The target is a DUF1462 family protein from Ignavibacteria.

Target sequence: MQSKIKLQIFGMPIAACDENKTWRAASNMVFRKITDKFGSIVECEYIELYSPESFSHSEVMKLLKENNEKPPYIFINNELVKSNGKLSERVIITEIEKVFLINTKGNT

Starting nanobody, numbered sequentially along the chain: EVQLVESGGGVVQPGGSLRLSCVASRIILSDDYNAWYRQTPGNQRDWLATILTTGITLYADSVKGRFTVSRDNAKNTVYLQMNSLRPEDTALYYCRDIDNDYWGQGTLVTVSS

Structure prediction before any mutation:
Amino acid sequence: MQSKIKLQIFGMPIAACDENKTWRAASNMVFRKITDKFGSIVECEYIELYSPESFSHSEVMKLLKENNEKPPYIFINNELVKSNGKLSERVIITEIEKVFLINTKGNT
Amino acid sequence: EVQLVESGGGVVQPGGSLRLSCVASRIILSDDYNAWYRQTPGNQRDWLATILTTGITLYADSVKGRFTVSRDNAKNTVYLQMNSLRPEDTALYYCRDIDNDYWGQGTLVTVSS
């Protein structure tokens, strides 16, 4: 029995002149590719840092306060898997595949 | 040129079974994610199932337990076994090589009494 995977990307709110270069836009491009590959099994969400929703994520707020890991933050099933730098769908796909591999091992 | 060719569609009664095939040329399906979709007139294509390069399979809730995706690497072919078919499964069925975004032309499945 397959279970849903939660993919969350937390990005800084950027007052960018080019809306296509925001973290939200980059995340939505990645989400489209993830949905193409995994369908509805992966539920994708972009969360703007310093929004009311982001404050309920204590691990994210800790990362911001410590400032050792720079956004964007990529979480899969509530675990940080990647931070800092450009969003890579290849890295995200690999991390998702690890979750499926673990689940298949438990069922095989 | 790259081609994906679906076959196996047809007319079947409710509760029946069909097996769809998708044969690829000039690409190796097992290097990529492969998926099945279906489409009814006036609607967008609905995702049904994906088979990963590792062979792990994923299913939409609407078909889980009734449909099975599989791949025969020696034949460069992906299958969709459809069991317990319902009238609402009537649609044009497409296979896709996701990584390269190649689509087949579709095979029609009609489920009616």
């Amino acid at each position: 029995m397959q279970s849903k995977i939660k993919l969350q990307i937390f990005g800084m709110p950027i007052a960018a002149c080019d809306e296509n270069k925001t973290w939200r836009a980059a995340s939505n491009m990645v989400f489209r590719k993830i949905t193409d590959k995994f369908g509805s099994i992966v539920e994708c969400e972009y969360i703007e840092l310093y929004s009311p929703e982001s404050f309920s994520h204590s691990e994210v707020m800790k990362l911001l306060k410590e400032n050792n890991e720079k956004p964007p933050y990529i979480f899969i099933n509530n675990e940080l898997v990647k931070s800092n730098g450009k969003l890579s769908e290849r890295v995200i796909i690999t991390e998702i595949e690890k979750v499926f591999l673990i689940n298949t091992k438990g069922n095989t | 040129e790259v081609q994906l060719v679906e076959s196996g569609g047809g007319v079947v009664q409710p509760g029946g079974s069909l097996r769809l095939s998708c044969v690829a040329s000039r690409i190796i399906l097992s290097d990529d994610y492969n998926a099945w979709y279906r489409q009814t007139p006036g609607n967008q294509r609905d995702w049904l199932a994906t088979i990963l390069t590792t062979g792990i399979t994923l299913y939409a809730d609407s078909v889980k337990g009734r449909f099975t995706v599989s791949r025969d690497n020696a034949k460069n072919t992906v299958y969709l076994q459809m069991n317990s078919l319902r009238p609402e499964d009537t649609a044009l069925y497409y296979c896709r090589d996701i990584d390269n975004d190649y689509w087949g032309q579709g095979t029609l499945v009609t489920v009616s009494s």

All structures and binding outcomes here were predicted from modeled interfaces, not measured.

## Round 1: positions 59 and 98

Tyr59Leu + Ile98Tyr was inferior by the score to the starting design, which remained the parent. In the binder, the backbone of CDR2 residue Tyr59 had hydrogen-bonded to target Gln2, and Ile98 in CDR3 had rested against target Lys37. The variant could not be placed reliably. A bulky ring may fit poorly beside that lysine, but neither change was tested alone.

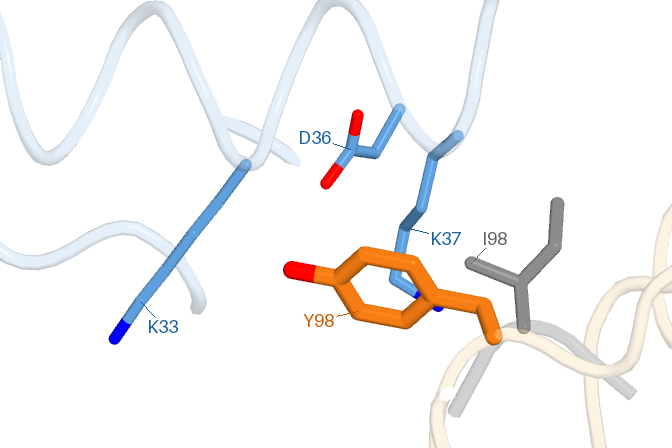
Ile98Tyr near target Lys33, Asp36 and Lys37, with the old side chain gray, the new one orange and target residues blue. Each close-up shows one of several predicted models, with close polar atoms joined by dashes; some don't hold up in repeat predictions, and the text doesn't count them.

## Round 2: positions 52 and 96

Leu52Arg + Arg96Pro was predicted to bind more weakly than the parent. Leu52 in CDR2 had touched target Phe100, while Arg96 in CDR3 had formed a salt bridge with target Asp36. No dependable binding geometry emerged. Either the charge added at a hydrophobic contact or the charge removed from the salt bridge could have been responsible.

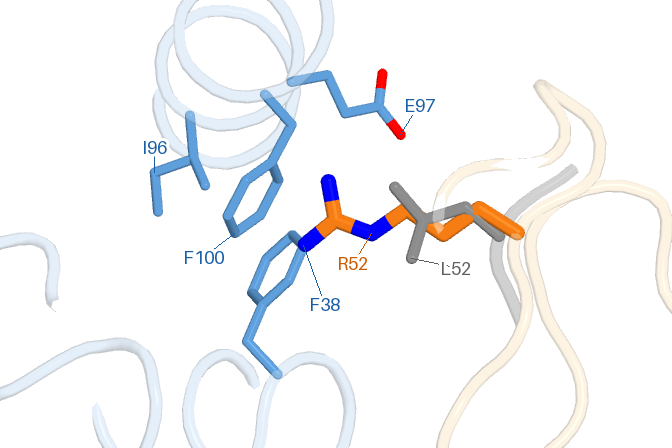
Leu52Arg overlaid on the parent's pose, near target Phe38, Glu97 and Phe100.

## Round 3: position 33

Tyr33Met made the nanobody less likely to bind, by the model. This CDR1 tyrosine had lain against target Lys37, Phe38 and Glu97 and hydrogen-bonded to the glutamate. Methionine's contacts were uncertain, but the result suggested that a flexible chain was a poor substitute for the ring.

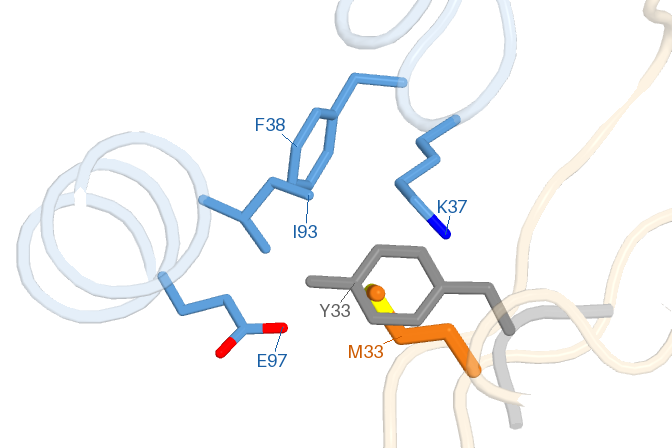
Tyr33Met among target Lys37, Phe38, Ile93 and Glu97.

## Round 4: positions 59 and 98

By the score, Tyr59His + Ile98Asn was inferior to the parent, and its placement was unresolved. Histidine could in principle have kept the backbone bond to target Gln2. Polar asparagine probably suited the hydrocarbon stem of target Lys37 less than isoleucine had, although its effect was not isolated.

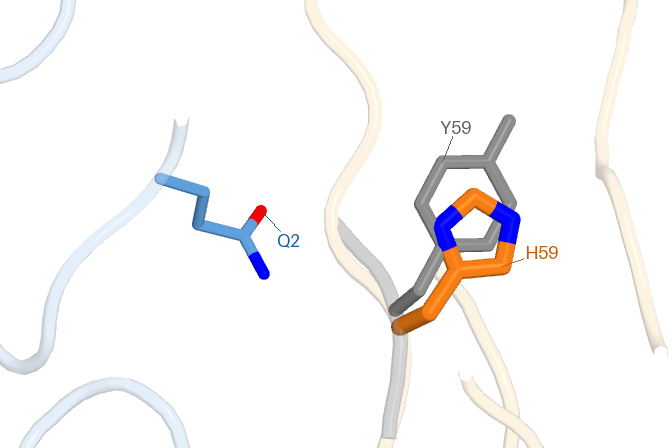
Tyr59His beside target Gln2.

## Round 5: positions 58 and 59

With Leu58Arg + Tyr59Asn, the binder was predicted to bind more weakly. Leu58 in CDR2 had nestled against target Phe38 and Phe100, next to the backbone bond from binder position 59 to target Gln2. The new contacts could not be assigned, but a charge between two aromatic rings was a plausible liability.

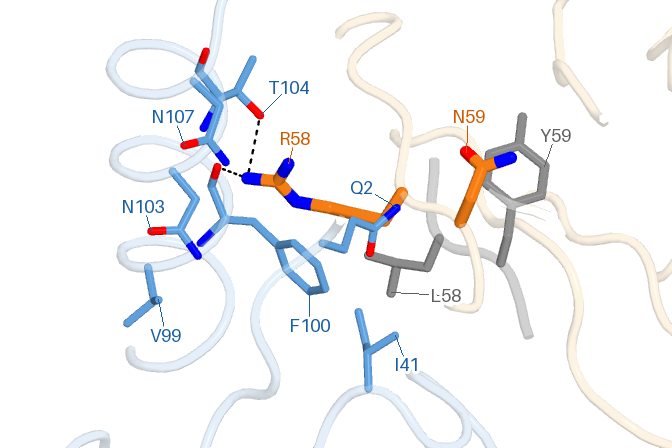
Leu58Arg + Tyr59Asn with target residues including Gln2, Ile41 and Phe100.

## Round 6: position 58

Leu58Trp was less likely to bind than the parent, by the model. Leucine's contacts with target Phe38 and Phe100 gave way to an uncertain arrangement. Since tryptophan is also hydrophobic, size or shape probably mattered at this position.

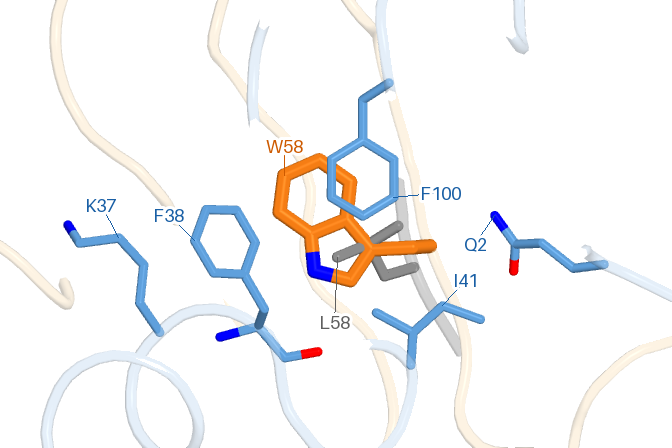
Leu58Trp near target Phe38, Ile41 and Phe100.

## Round 7: positions 33 and 56

Tyr33Ile + Ile56Tyr proved inferior by the score. The first change removed the ring beside target Lys37 and Phe38, along with its hydrogen bond to target Glu97. The second enlarged a CDR2 residue that had touched target Thr104. The modeled complex was unreliable, and although the loss of the ring echoed round 3, either change could have contributed.

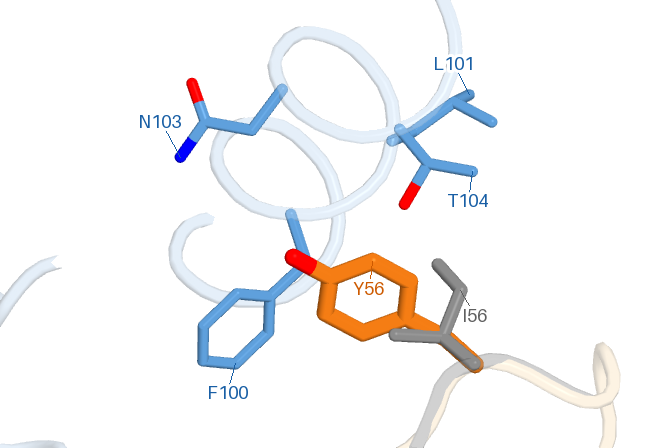
Ile56Tyr overlaid on the parent's pose, near target Phe100, Leu101 and Thr104.

## Round 8: positions 59 and 96

Tyr59Arg + Arg96Gly was predicted to bind more weakly. Glycine could not supply the salt bridge to target Asp36, a possible cause shared with round 2. Without a trustworthy placement, the fate of the backbone bond to target Gln2 was unknown.

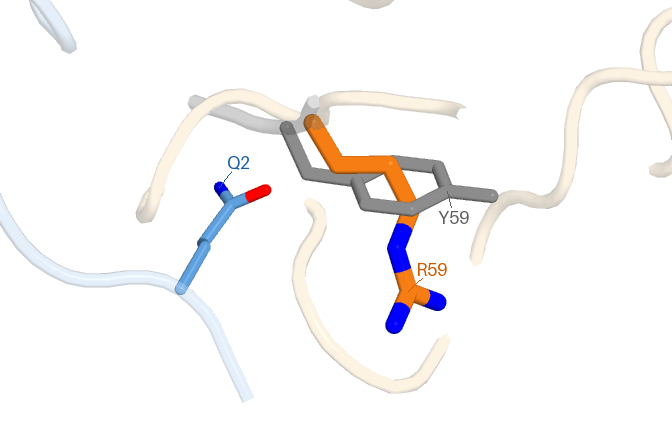
Tyr59Arg beside target Gln2.

## Round 9: positions 52 and 59

Leu52Met + Tyr59Gly was predicted to bind more tightly and became the parent. Where leucine had touched only target Phe100, methionine reached target Phe38 as well. Glycine kept the backbone bond to target Gln2, though binder Lys64 lost its contact with that residue. A flexible, nonpolar chain spanning both phenylalanines may explain the gain, but the two changes were not separated.

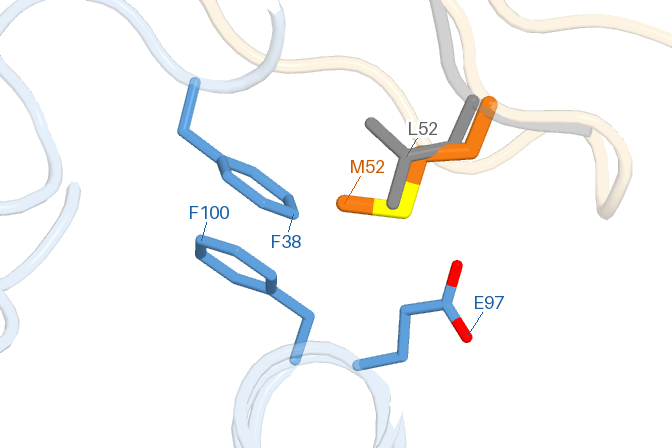
Leu52Met near target Phe38, Glu97 and Phe100.

## Round 10: positions 33 and 59

Tyr33Phe + Gly59Ser was about level with the parent by the score and was not carried forward. Phenylalanine lay against target Lys37, Phe38 and Glu97 without tyrosine's hydrogen bond. Serine preserved the backbone bond to target Gln2, and binder Leu58 gained contact with target Ile41. The ring at position 33 therefore seemed more important than its hydroxyl, unless serine offset a loss.

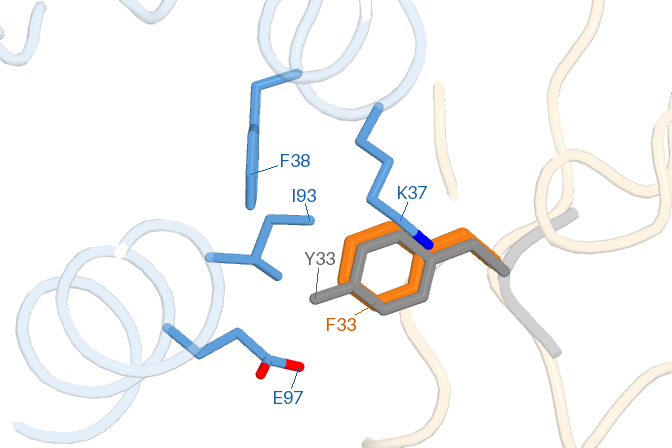
Tyr33Phe among target Lys37, Phe38, Ile93 and Glu97.

## Round 11: positions 33 and 50

By the model, Tyr33Arg + Thr50Ser was far less likely to bind. Binder Tyr33 had covered target Lys37 and Phe38, and Thr50 in CDR2 had hydrogen-bonded to that lysine's backbone. The variant found no convincing orientation. Serine retained a hydroxyl, so trading the ring for a positive charge near the lysine seemed the likelier cause, though this remained unproven.

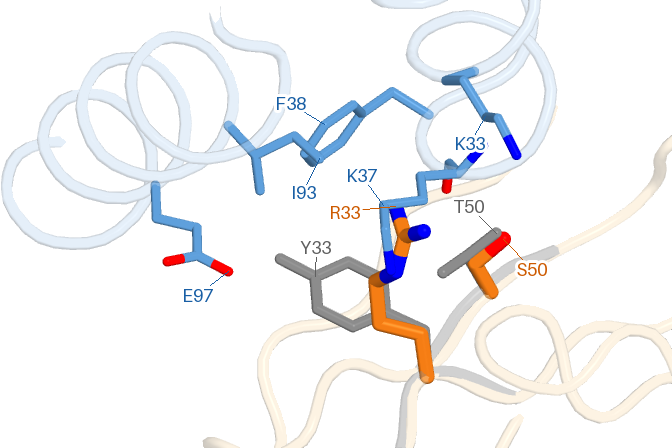
Tyr33Arg + Thr50Ser overlaid on the parent's pose, near target Lys37, Phe38 and Glu97.

## Round 12: position 52

Met52Phe was inferior to the parent by the score. Phenylalanine still touched target Phe38 and Phe100, and binder Leu58 picked up target Ile41, but binder Ile56 lost the contact it had in the parent with target Phe100. These small shifts did not clearly explain the result. The rigid ring may have fitted less comfortably than methionine.

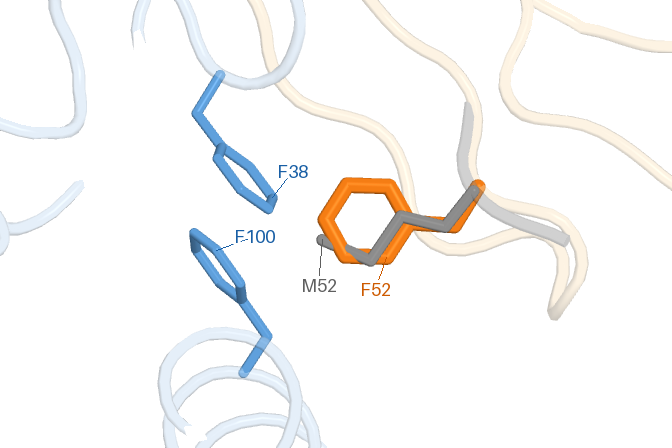
Met52Phe beside target Phe38 and Phe100.

## Round 13: positions 50 and 56

Thr50Tyr + Ile56Val was predicted to bind far more weakly, and its contacts could not be established. Threonine had sat close enough to bond to the backbone of target Lys37, probably leaving little room for tyrosine. Valine also shortened the side chain that had met target Phe100 and Thr104, so the cause may have been shared.

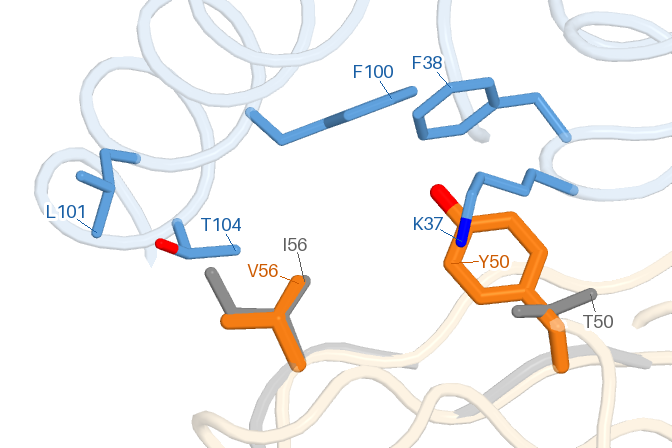
Thr50Tyr + Ile56Val overlaid on the parent's pose, near target Lys37, Phe38, Phe100 and Thr104.

## Round 14: positions 33 and 96

Tyr33Leu + Arg96Trp came out far inferior by the score. Together the changes removed the ring against target Lys37 and Phe38, the hydrogen bond to target Glu97 and the salt bridge to target Asp36. No well-defined interface replaced these, consistent with earlier losses involving either position.

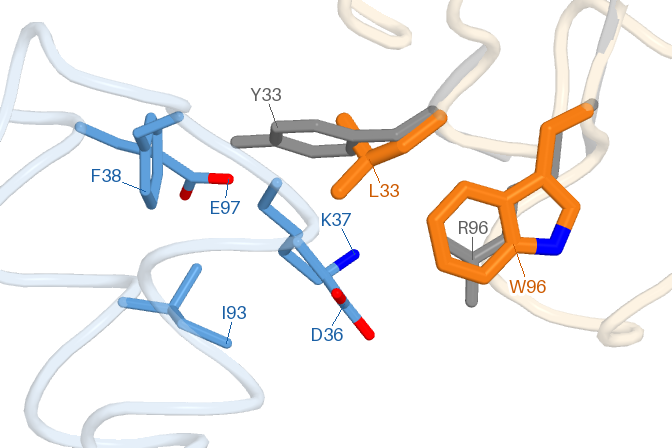
Tyr33Leu + Arg96Trp overlaid on the parent's pose, near target Asp36, Lys37, Phe38 and Glu97.

## Round 15: positions 33 and 58

Tyr33Arg + Leu58Met left the nanobody far less likely to bind, by the model. The structure was too uncertain to show whether methionine kept leucine's contacts with target Phe38 and Phe100. Arginine at binder position 33 had again accompanied a large loss, strengthening the suspicion against it without clearing methionine.

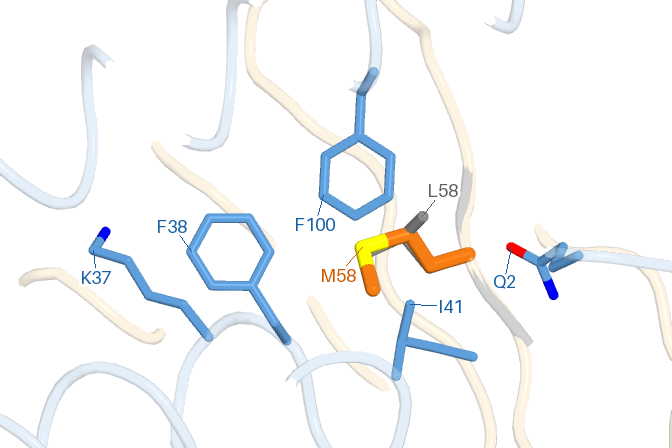
Leu58Met overlaid on the parent's pose, near target Phe38, Ile41 and Phe100.

## Round 16: position 99

Asp99Trp was predicted to bind far more weakly than the parent. This CDR3 aspartate had formed a salt bridge with target Lys37, whereas the variant had no reliable placement. The single change showed that the position mattered, probably through the lost charge, the added bulk or both.

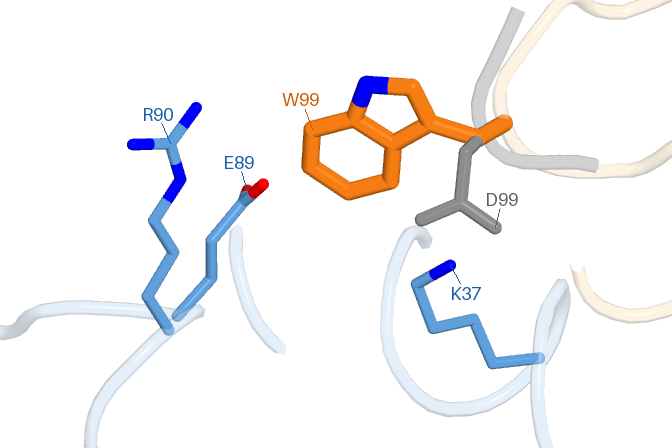
Asp99Trp near target Lys37, Glu89 and Arg90.

## Round 17: position 98

Ile98Val was superior by the score and was carried forward with Met52 and Gly59. Valine kept the parent's contacts with target Asp36 and Lys37. Binder Arg96 now also leaned against target Asp36 and binder Leu58 reached target Ile41, while binder Ile56 lost target Phe100. A slightly smaller nonpolar side chain may have let its neighbors settle closer.

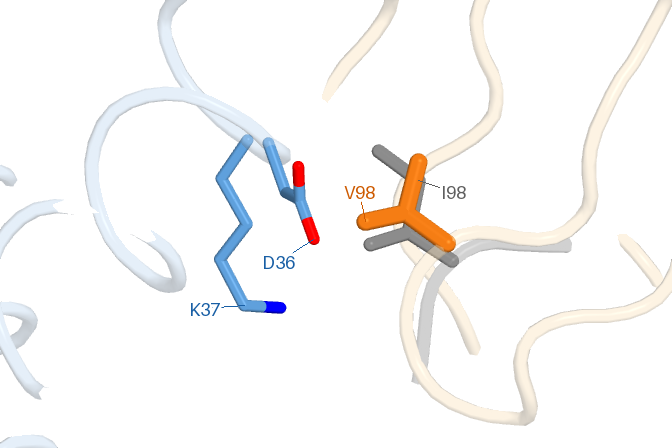
Ile98Val beside target Asp36 and Lys37.

## Round 18: positions 31 and 59

Asp31Glu + Gly59Tyr was more likely to bind, by the model, and both changes were kept. Position 31 in CDR1 made no lasting target contact before or after. The restored tyrosine retained the backbone bond to target Gln2, while binder Lys64 regained target Gln2 and binder Ile56 regained target Phe100. Tyrosine may have supported these nearby residues, but an indirect effect of Glu31 could not be excluded.

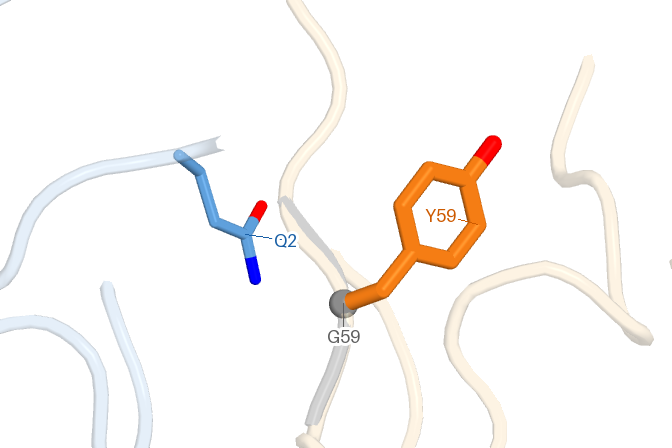
Gly59Tyr beside target Gln2.

## The final design and what the target wants

The best design came from round 18 and differed from the start by Asp31Glu + Leu52Met + Ile98Val. It was far superior to the start by the score, and its interface was modeled with confidence.

Final sequence: EVQLVESGGGVVQPGGSLRLSCVASRIILSEDYNAWYRQTPGNQRDWLATIMTTGITLYADSVKGRFTVSRDNAKNTVYLQMNSLRPEDTALYYCRDVDNDYWGQGTLVTVSS

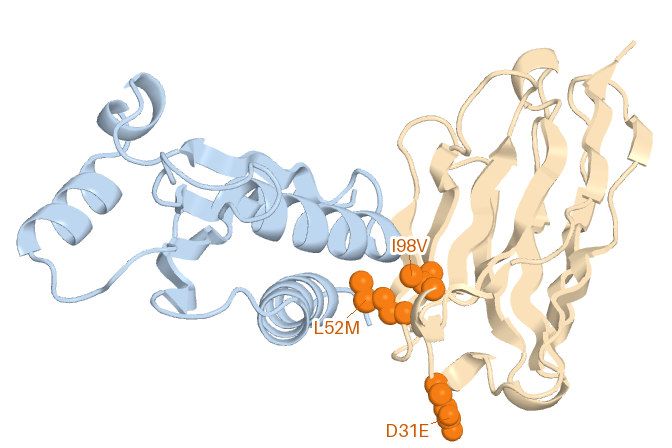
The final complex, with the target pale blue, the binder pale orange and the side chains that differ from the start as orange spheres.

Around target Phe38 and Phe100, the predictions favored an aromatic ring at binder position 33 and medium-sized nonpolar side chains in CDR2: Met52, Ile56 and Leu58. Framework Trp47, never varied, extended this surface across target Phe38, Gly39 and Ile41.

Around target Asp36 and Lys37, they favored complementary charges at binder Arg96 and Asp99, a compact valine at 98 and a small hydrogen-bonding threonine at 50. Binder position 59 held target Gln2 through its backbone, whether it was tyrosine, glycine or serine. Other framework contacts went untested: binder Tyr37 with the backbone of target Asp36, Asp61 with target Lys4, and Lys64 with target Gln2.

Single changes argued against methionine at binder position 33, phenylalanine at 52 and tryptophan at 58 or 99. Less directly, the predictions for paired changes disfavored other nonaromatic residues at 33, arginine at 52 or 58, tyrosine at 50, bulky or polar residues at 98, and the loss of Arg96.